# Fitting a nanobody to a bacterial UPF0235 protein

How can a binder cover a surface that mixes charged side chains, hydrophobic groups and exposed backbone? Charges need partners, nonpolar groups need a close fit, and backbone groups need well-aimed hydrogen bonds. This is the problem posed by the helices and loops of our target, UPF0235 protein E6J17_04835 from the Terrabacteria group. All structures and outcomes here are computed, and none is measured.

Target sequence, possibly a single domain: MTENEVRFAVRLTPRGGSDAVEGVVDGVLRARVAAPPVEGAANQALLRLLADELGVARRAVRLVAGAAGRQKLVVVEGMTPGEVLARWPGLRV

Starting nanobody: QVQLQQSGGGLVQAGGSLRLSCAASGRTLSRYNIGWFRQAPGKEREFVGGIDSRTGIATYADSVRGRFTISRDDAKATVYLQMNSLKPEDTAVYYCATVVIDRSGGRSKRTLIWGQGTQVTVSS

Here is the predicted structure of the unmutated complex.
């Protein structure tokens, strides 16, 4: 339980009009955020969105790689791979 | 609280077909992504495939791709797992599952909902 971490890739579209998870394509989560393309703002909006969508504390969702690009590697603590897959079928975890 | 009621399953010879059903209470499948999982004796529960509620797009584990098909009927609030070309290694208890996010409180909370499971046995 306490060692449960799930890592997955996200392709982020900033300046997307709203914050939303769009689905899974080829094992990668697609998401958009309204925040401007300044990487820090868009990244923080993404992490808040994912925490809300997974029902975990904000601090449980961290960016591991991809701070400057659209392709992100995210880690989530306190979830099992099965829980994530039930939320987003097809995600490569 | 949503509940998932499963039906279908049973004993079938290798090469045969079965269809499993997963019906959601409350009749609003469009709110729930549905995943199918299976667990053989002594093994960990593994993902089989799932369907995105918003797009209707299904995805599959490599071991079942091309043999299993997921579809949905929104009027019946039911997701189906059509299993063709069944093999003895497909023998398992099959579960459907969804995650429900409750945002009514100050913090979002997740609940993982499992169907009751149905046995599929494929004889050689």
């Amino acid at each position: 339980m306490t060692e449960n971490e799930v890592r997955f890739a996200v392709r982020l579209t900033p300046r997307g009009g709203s914050d939303a998870v769009e689905g899974v394509v080829d094992g990668v989560l697609r998401a958009r955020v309204a925040a401007p393309p300044v990487e820090g703002a868009a990244n923080q909006a993404l992490l808040r969105l994912l925490a809300d969508e997974l029902g975990v504390a904000r601090r449980a969702v961290r960016l591991v790689a991809g701070a400057a690009g659209r392709q992100k590697l995210v880690v989530v603590e306190g979830m099992t791979p099965g829980e994530v897959l039930a939320r987003w079928p097809g995600l490569r975890v | 609280q949503v509940q998932l009621q499963q039906s279908g399953g049973g004993l079938v010879q290798a090469g045969g077909s079965l269809r499993l059903s997963c019906a959601a209470s409350g009749r609003t499948l469009s709110r729930y992504n549905i995943g199918w999982f299976r667990q053989a004796p002594g093994k960990e529960r593994e993902f089989v495939g799932g369907i995105d509620s918003r797009t209707g797009i299904a995805t599959y584990a490599d071991s079942v791709r091309g043999r299993f098909t997921i579809s949905r009927d929104d009027a019946k609030a039911t997701v189906y797992l059509q299993m063709n070309s069944l093999k003895p290694e497909d023998t398992a208890v099959y579960y459907c599952a969804t995650v429900v996010i409750d945002r009514s409180g100050g913090r979002s909370k997740r609940t993982l909902i499992w169907g009751q499971g149905t046995q599929v046995t494929v004889s050689s």

Numbering is sequential along each chain, not by an antibody scheme. Replacements are always in the nanobody, and each design is compared with its parent, the best design so far. CDR1, CDR2 and CDR3 are the nanobody's binding loops.

## Arg110Thr/Leu112Ile

Problem: In CDR3, Arg110 contacts target Leu54 and Met79, hydrogen-bonds to the Gly78 backbone and forms a salt bridge with Glu83. Leu112 grazes target Glu83 and Ala86. Does Arg110Thr/Leu112Ile lose or gain predicted affinity?

Solution: It loses heavily, and no reliable pose emerges. Threonine may be too short to reach arginine's partners, though either replacement could be responsible.

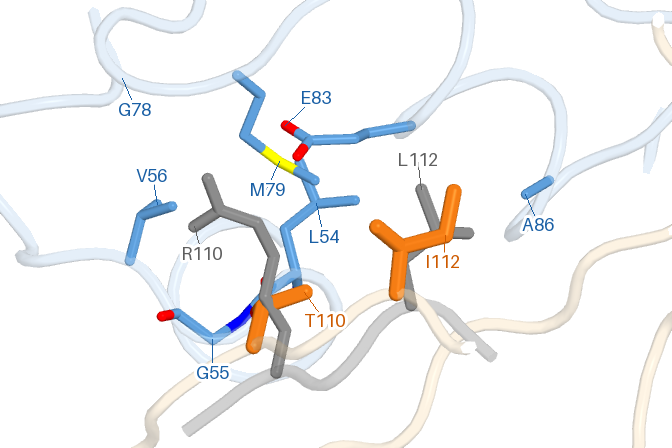
Arg110Thr/Leu112Ile near target Leu54, Gly78, Met79 and Glu83, with old side chains gray, new ones orange and target residues blue. Dashes in these pictures mark polar contacts in a single prediction; the text follows the consensus of the predictions, so the two can differ.

## Ile101Leu

Problem: Ile101 in CDR3 rests against target Glu53 and Leu54. Is predicted binding lost with Ile101Leu?

Solution: Yes, it declines, and the pose becomes uncertain. Leucine is just as large but branches farther from the backbone, so shape probably matters here.

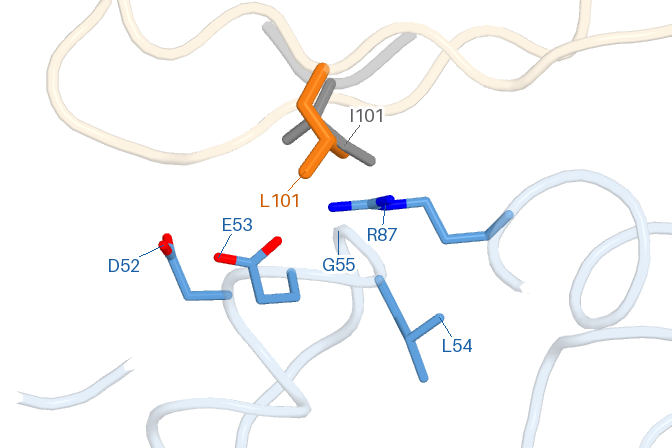
Ile101Leu near target Glu53 and Leu54.

## Arg103Tyr/Arg110Tyr

Problem: Arg103 in CDR3 forms salt bridges with target Asp52 and Glu53, close to the like-charged Arg87. Arg110 pairs with target Glu83. Would Arg103Tyr/Arg110Tyr be a step backward in the model?

Solution: Yes, a large one, with no dependable pose. Removing both positive charges from an acidic surface may be costly, but their roles are not separated.

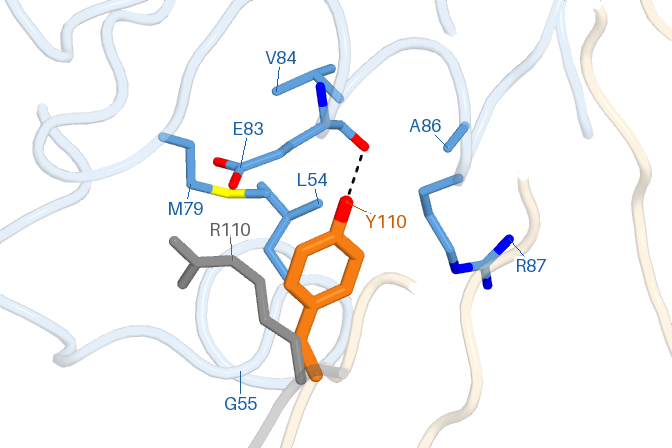
Arg110Tyr near target Leu54, Met79 and Glu83.

## Ile101Tyr

Problem: Ile101Tyr puts an aromatic ring where isoleucine meets target Glu53 and Leu54. What would you expect for predicted binding?

Solution: A steep decline. The complex cannot be modelled confidently, perhaps because the ring crowds a space suited to a compact side chain.

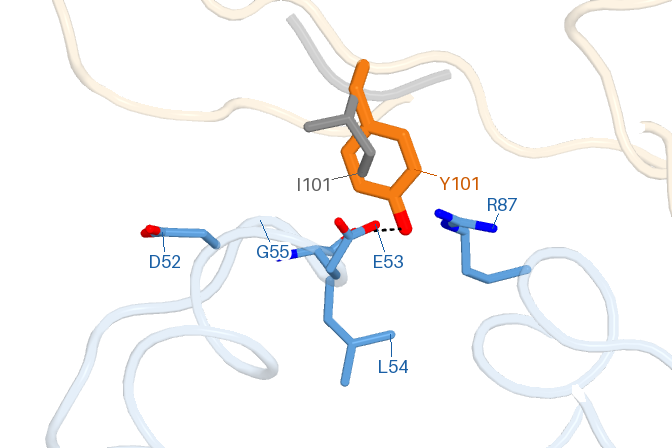
Ile101Tyr near target Glu53, Leu54 and Arg87.

## Ala97Tyr/Val99His

Problem: In CDR3, Ala97 has no consistent target contact, while Val99 lies against target Ala86 and Arg87. Does Ala97Tyr/Val99His lower or raise predicted affinity?

Solution: It lowers it sharply, leaving the pose unresolved. Either ring might crowd the base of the loop.

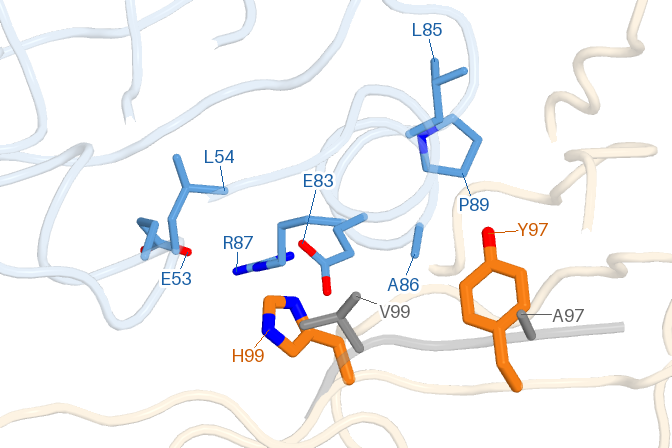
Ala97Tyr/Val99His near target Glu83, Ala86 and Arg87.

## Asn33Asp

Problem: Asn33 in CDR1 hydrogen-bonds to the backbone of target Arg87 and touches Pro89. Is modelled binding lost with Asn33Asp?

Solution: Yes, it falls greatly, and no trustworthy pose remains. Aspartate keeps the shape but adds a charge and cannot donate a hydrogen bond, so it probably suits a backbone carbonyl poorly.

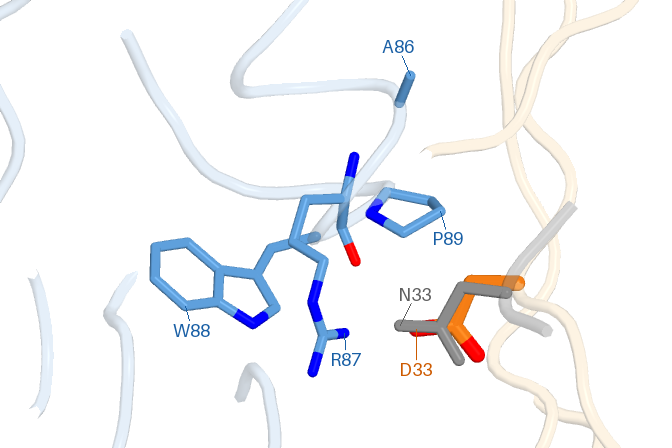
Asn33Asp near target Arg87 and Pro89.

## Arg107Ser/Leu112Ala

Problem: Arg107 in CDR3 has no regular partner, and Leu112 only brushes target Glu83 and Ala86. Would Arg107Ser/Leu112Ala set predicted binding back?

Solution: Yes, severely, and the placement becomes unreliable. The parent's sparse contacts at these positions do not explain the loss.

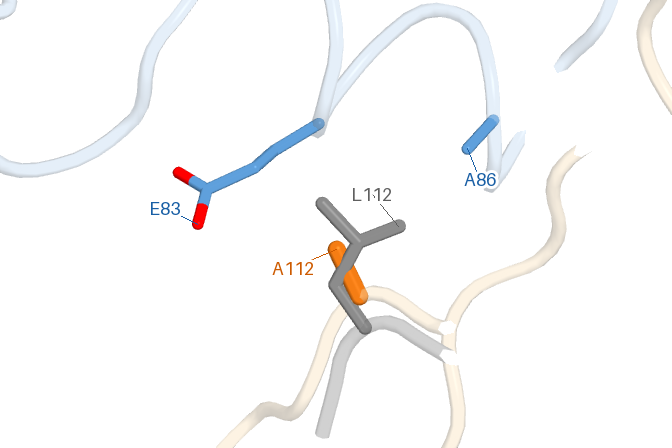
Leu112Ala near target Glu83 and Ala86.

## Thr28Asp/Val99Thr

Problem: Thr28 in CDR1 makes no lasting contact, whereas Val99 meets target Ala86 and Arg87. What prediction would you anticipate for Thr28Asp/Val99Thr?

Solution: A decline, with an uncertain pose. Threonine may bring an unpartnered hydroxyl into a nonpolar contact, although the new charge at 28 could also matter.

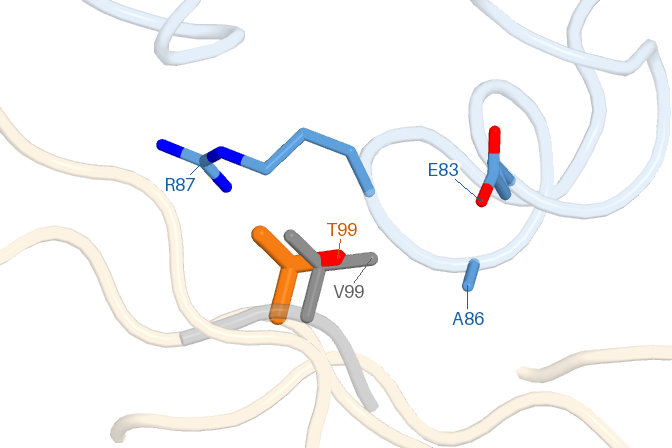
Val99Thr near target Glu83, Ala86 and Arg87.

## Arg54Tyr/Leu112Gln

Problem: Arg54 in CDR2 lies on target Glu22, in a strand, and hydrogen-bonds to its backbone. Leu112 skims target Glu83 and Ala86. Does Arg54Tyr/Leu112Gln lose or gain computed affinity?

Solution: It loses a great deal, and no convincing pose appears. Tyrosine may fail to reproduce the backbone bond, but glutamine could share the blame.

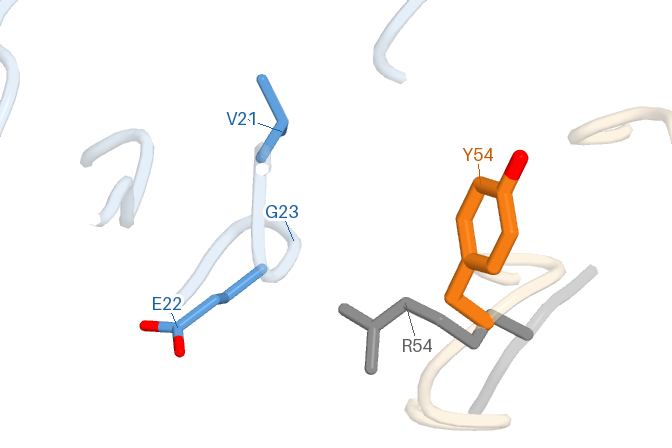
Arg54Tyr near target Val21, Glu22 and Gly23.

## Arg54Ser/Leu112Lys

Problem: Arg54Ser/Leu112Lys shortens the side chain touching target Glu22 and puts a positive charge near target Glu83. Is predicted binding lost?

Solution: Yes, it drops steeply, with no settled pose. Serine may not reach the strand, and lysine offers no evident rescue. Neither is tested alone.

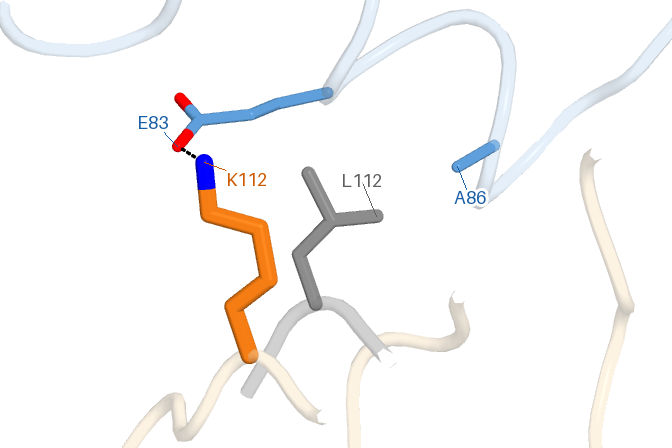
Leu112Lys near target Glu83 and Ala86.

## Ser108Leu/Arg110Lys

Problem: Ser108 in CDR3 touches and hydrogen-bonds to target Asp52. Arg110 contacts target Leu54, Gly78, Met79 and Glu83. Would Ser108Leu/Arg110Lys be a predicted step backward?

Solution: Yes, a large one, and the pose is doubtful. Leucine may be too bulky beside Asp52, or lysine may keep arginine's charge without matching its hydrogen-bond geometry.

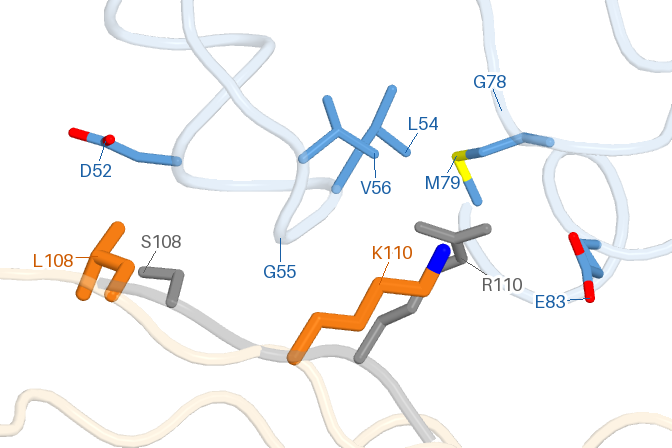
Ser108Leu/Arg110Lys near target Asp52, Gly78, Met79 and Glu83.

## Ser108Ala/Lys109Arg

Problem: Ser108 hydrogen-bonds to target Asp52, and neighboring Lys109 just reaches target Gly55. If you tried Ser108Ala/Lys109Arg, what would you expect the model to show?

Solution: An improvement, and this design becomes the parent. Ala108 still rests on Asp52 without the hydrogen bond, while Arg109 only grazes Gly55. Small size may matter more than a hydroxyl at 108, but the contacts do not explain the gain or assign it to either replacement.

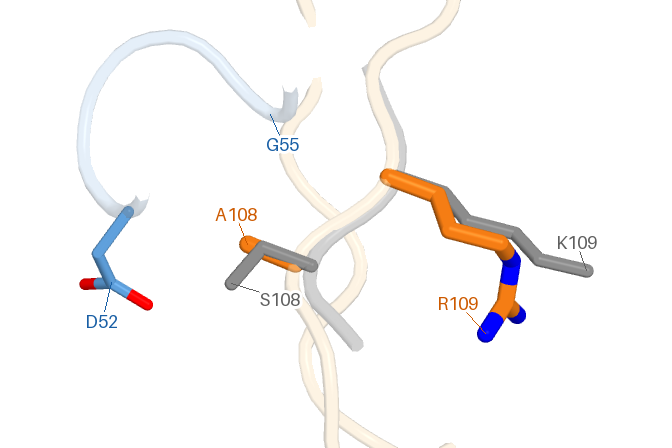
Ser108Ala/Lys109Arg near target Asp52 and Gly55.

## Arg31Lys

Problem: Arg31 in CDR1 has no persistent target contact. Does Arg31Lys lose or gain predicted affinity?

Solution: Neither, so the parent stays. Lysine also finds no steady partner, and keeping the charge probably leaves little to change.

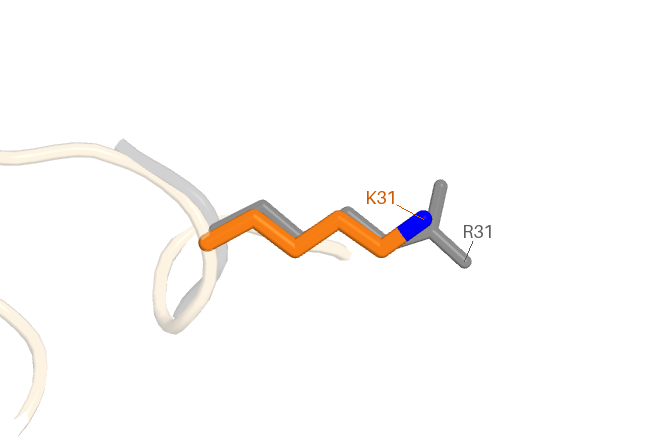
Arg31Lys, with no target residue close enough to draw.

## Asn33Pro/Ile34Phe

Problem: Asn33 bonds to the backbone of target Arg87 and contacts Pro89, which Ile34 touches lightly. Is computed binding lost with Asn33Pro/Ile34Phe?

Solution: Yes, it declines sharply, without a reliable pose. Proline cannot donate the hydrogen bond, and either replacement might distort CDR1.

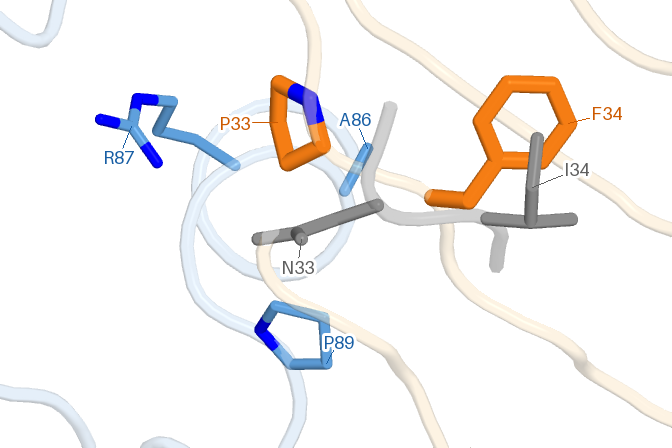
Asn33Pro/Ile34Phe near target Ala86, Arg87 and Pro89.

## Asn33Tyr/Gly50Arg

Problem: Asn33 meets target Arg87 and Pro89, and Gly50 in CDR2 brushes that same proline. Would Asn33Tyr/Gly50Arg be a step backward in predicted binding?

Solution: Yes, a major one, and the model finds no firm placement. Two much larger side chains may leave too little room for the target's Pro89 loop.

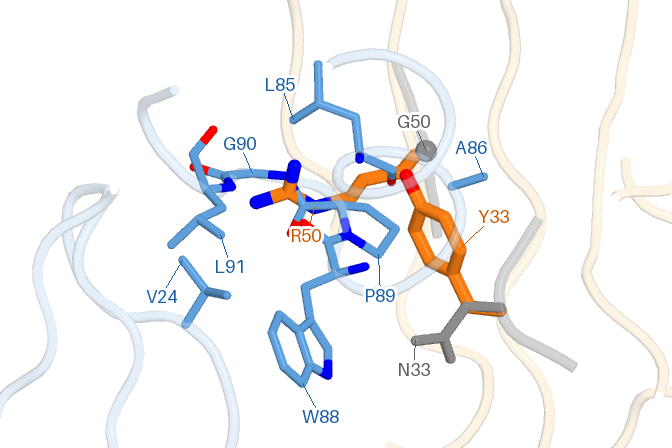
Asn33Tyr/Gly50Arg laid onto the parent's pose, near target Trp88, Pro89 and Gly90.

## Ala58Thr/Leu112Ser

Problem: Ala58 in CDR2 has no stable contact, and in the current parent Leu112 rests on target Glu83. What would you anticipate for predicted binding with Ala58Thr/Leu112Ser?

Solution: An improvement, so both replacements carry forward. Ser112 keeps the Glu83 contact and adds a hydrogen bond to it, and binder Val99 now touches Glu83 too. A short hydroxyl side chain plausibly suits this carboxylate. Thr58 still has no steady partner, though an indirect contribution remains possible.

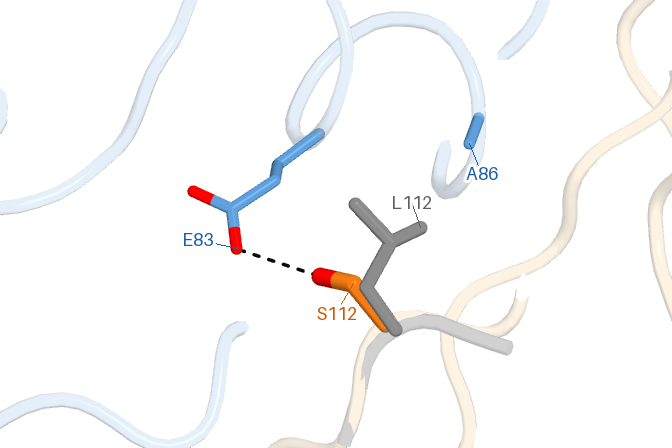
Leu112Ser near target Glu83 and Ala86.

## Val100Ile

Problem: Val100 in CDR3 makes no sustained target contact. Does Val100Ile lower or raise modelled affinity?

Solution: It is about the same, and the parent is retained. Ile100 likewise lacks a partner. Binder Val99 loses its contact with target Ala86, apparently at little cost.

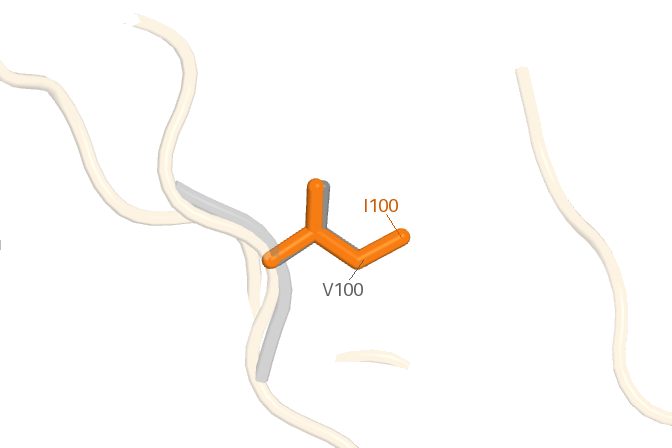
Val100Ile, with no target residue near enough to draw.

## Ile101Met/Ala108Lys

Problem: Ile101 now contacts target Glu53, Leu54 and Arg87, and Ala108 sits against target Asp52. Is predicted binding lost with Ile101Met/Ala108Lys?

Solution: Yes, by a wide margin, and the pose is uncertain. Methionine lacks isoleucine's branching, and lysine may be too long despite complementing Asp52 in charge. Either could account for the loss.

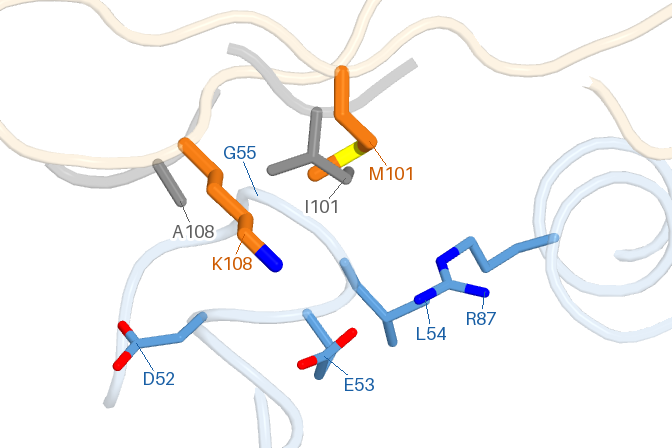
Ile101Met/Ala108Lys near target Asp52, Glu53, Leu54 and Arg87.

## Arg110His

Problem: Arg110 hydrogen-bonds to the backbone of target Gly78, contacts Met79 and forms a salt bridge with Glu83. Would Arg110His be a step backward in the model?

Solution: No, a step forward, and it is kept. His110 gives up the Gly78 bond and the salt bridge but stays against Met79. It hydrogen-bonds to the backbones of target Leu54 and Gly55, and its own backbone also bonds to Gly55. Binder Arg107 gains contact with target Ala57. The compact ring probably lets CDR3 settle against this loop, outweighing the lost charge pair.

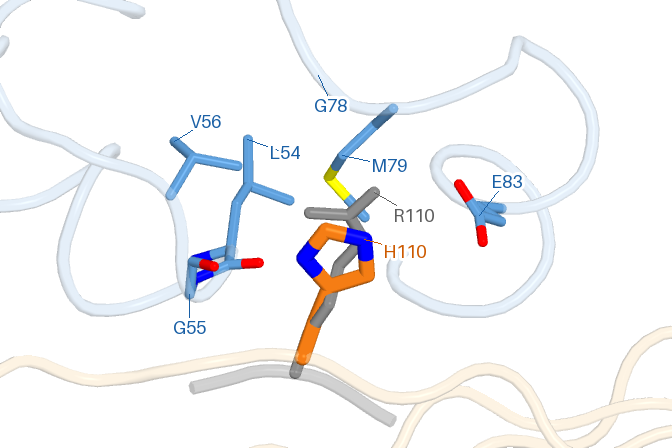
Arg110His near target Leu54, Gly55, Met79 and Glu83.

## What this target wants from a binder

The best design overall carries Ala58Thr/Ser108Ala/Lys109Arg/Arg110His/Leu112Ser. Its predicted binding is far better than that of the starting nanobody, although the modelled interface is only moderately confident.

Final nanobody: QVQLQQSGGGLVQAGGSLRLSCAASGRTLSRYNIGWFRQAPGKEREFVGGIDSRTGITTYADSVRGRFTISRDDAKATVYLQMNSLKPEDTAVYYCATVVIDRSGGRARHTSIWGQGTQVTVSS

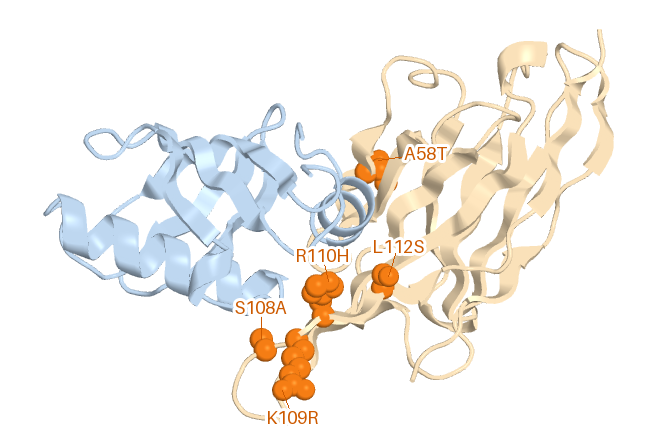
The final complex, with the target pale blue, the binder pale orange and side chains that differ from the start as orange spheres.

In CDR3, the predictions favor compact hydrophobic side chains at the center: Val99 against target Glu83 and Arg87, and Ile101 against Glu53, Leu54 and Arg87. Arg103 supplies a positive charge for target Asp52 and Glu53. Small side chains appear to suit 108, beside Asp52, and 112, where serine hydrogen-bonds to Glu83, though both are changed only in pairs. At 110, histidine bonding to the target backbone is favored over arginine and its salt bridge.

Elsewhere, the predictions favor a neutral hydrogen-bond donor at 33 for the backbone of target Arg87, and keeping Arg54 for the backbone of Glu22. Framework Phe37 and Phe47 cover the target surface around Leu85, and Thr59 touches Gly90, but these three go untested.

The clearest things to avoid, according to the predictions, are aspartate at 33 and leucine or tyrosine at 101. Paired replacements also caution against added bulk at 33, 50, 97, 99 and 108. Conservative replacements at 31 and 100, which lack steady contacts, bring no predicted benefit.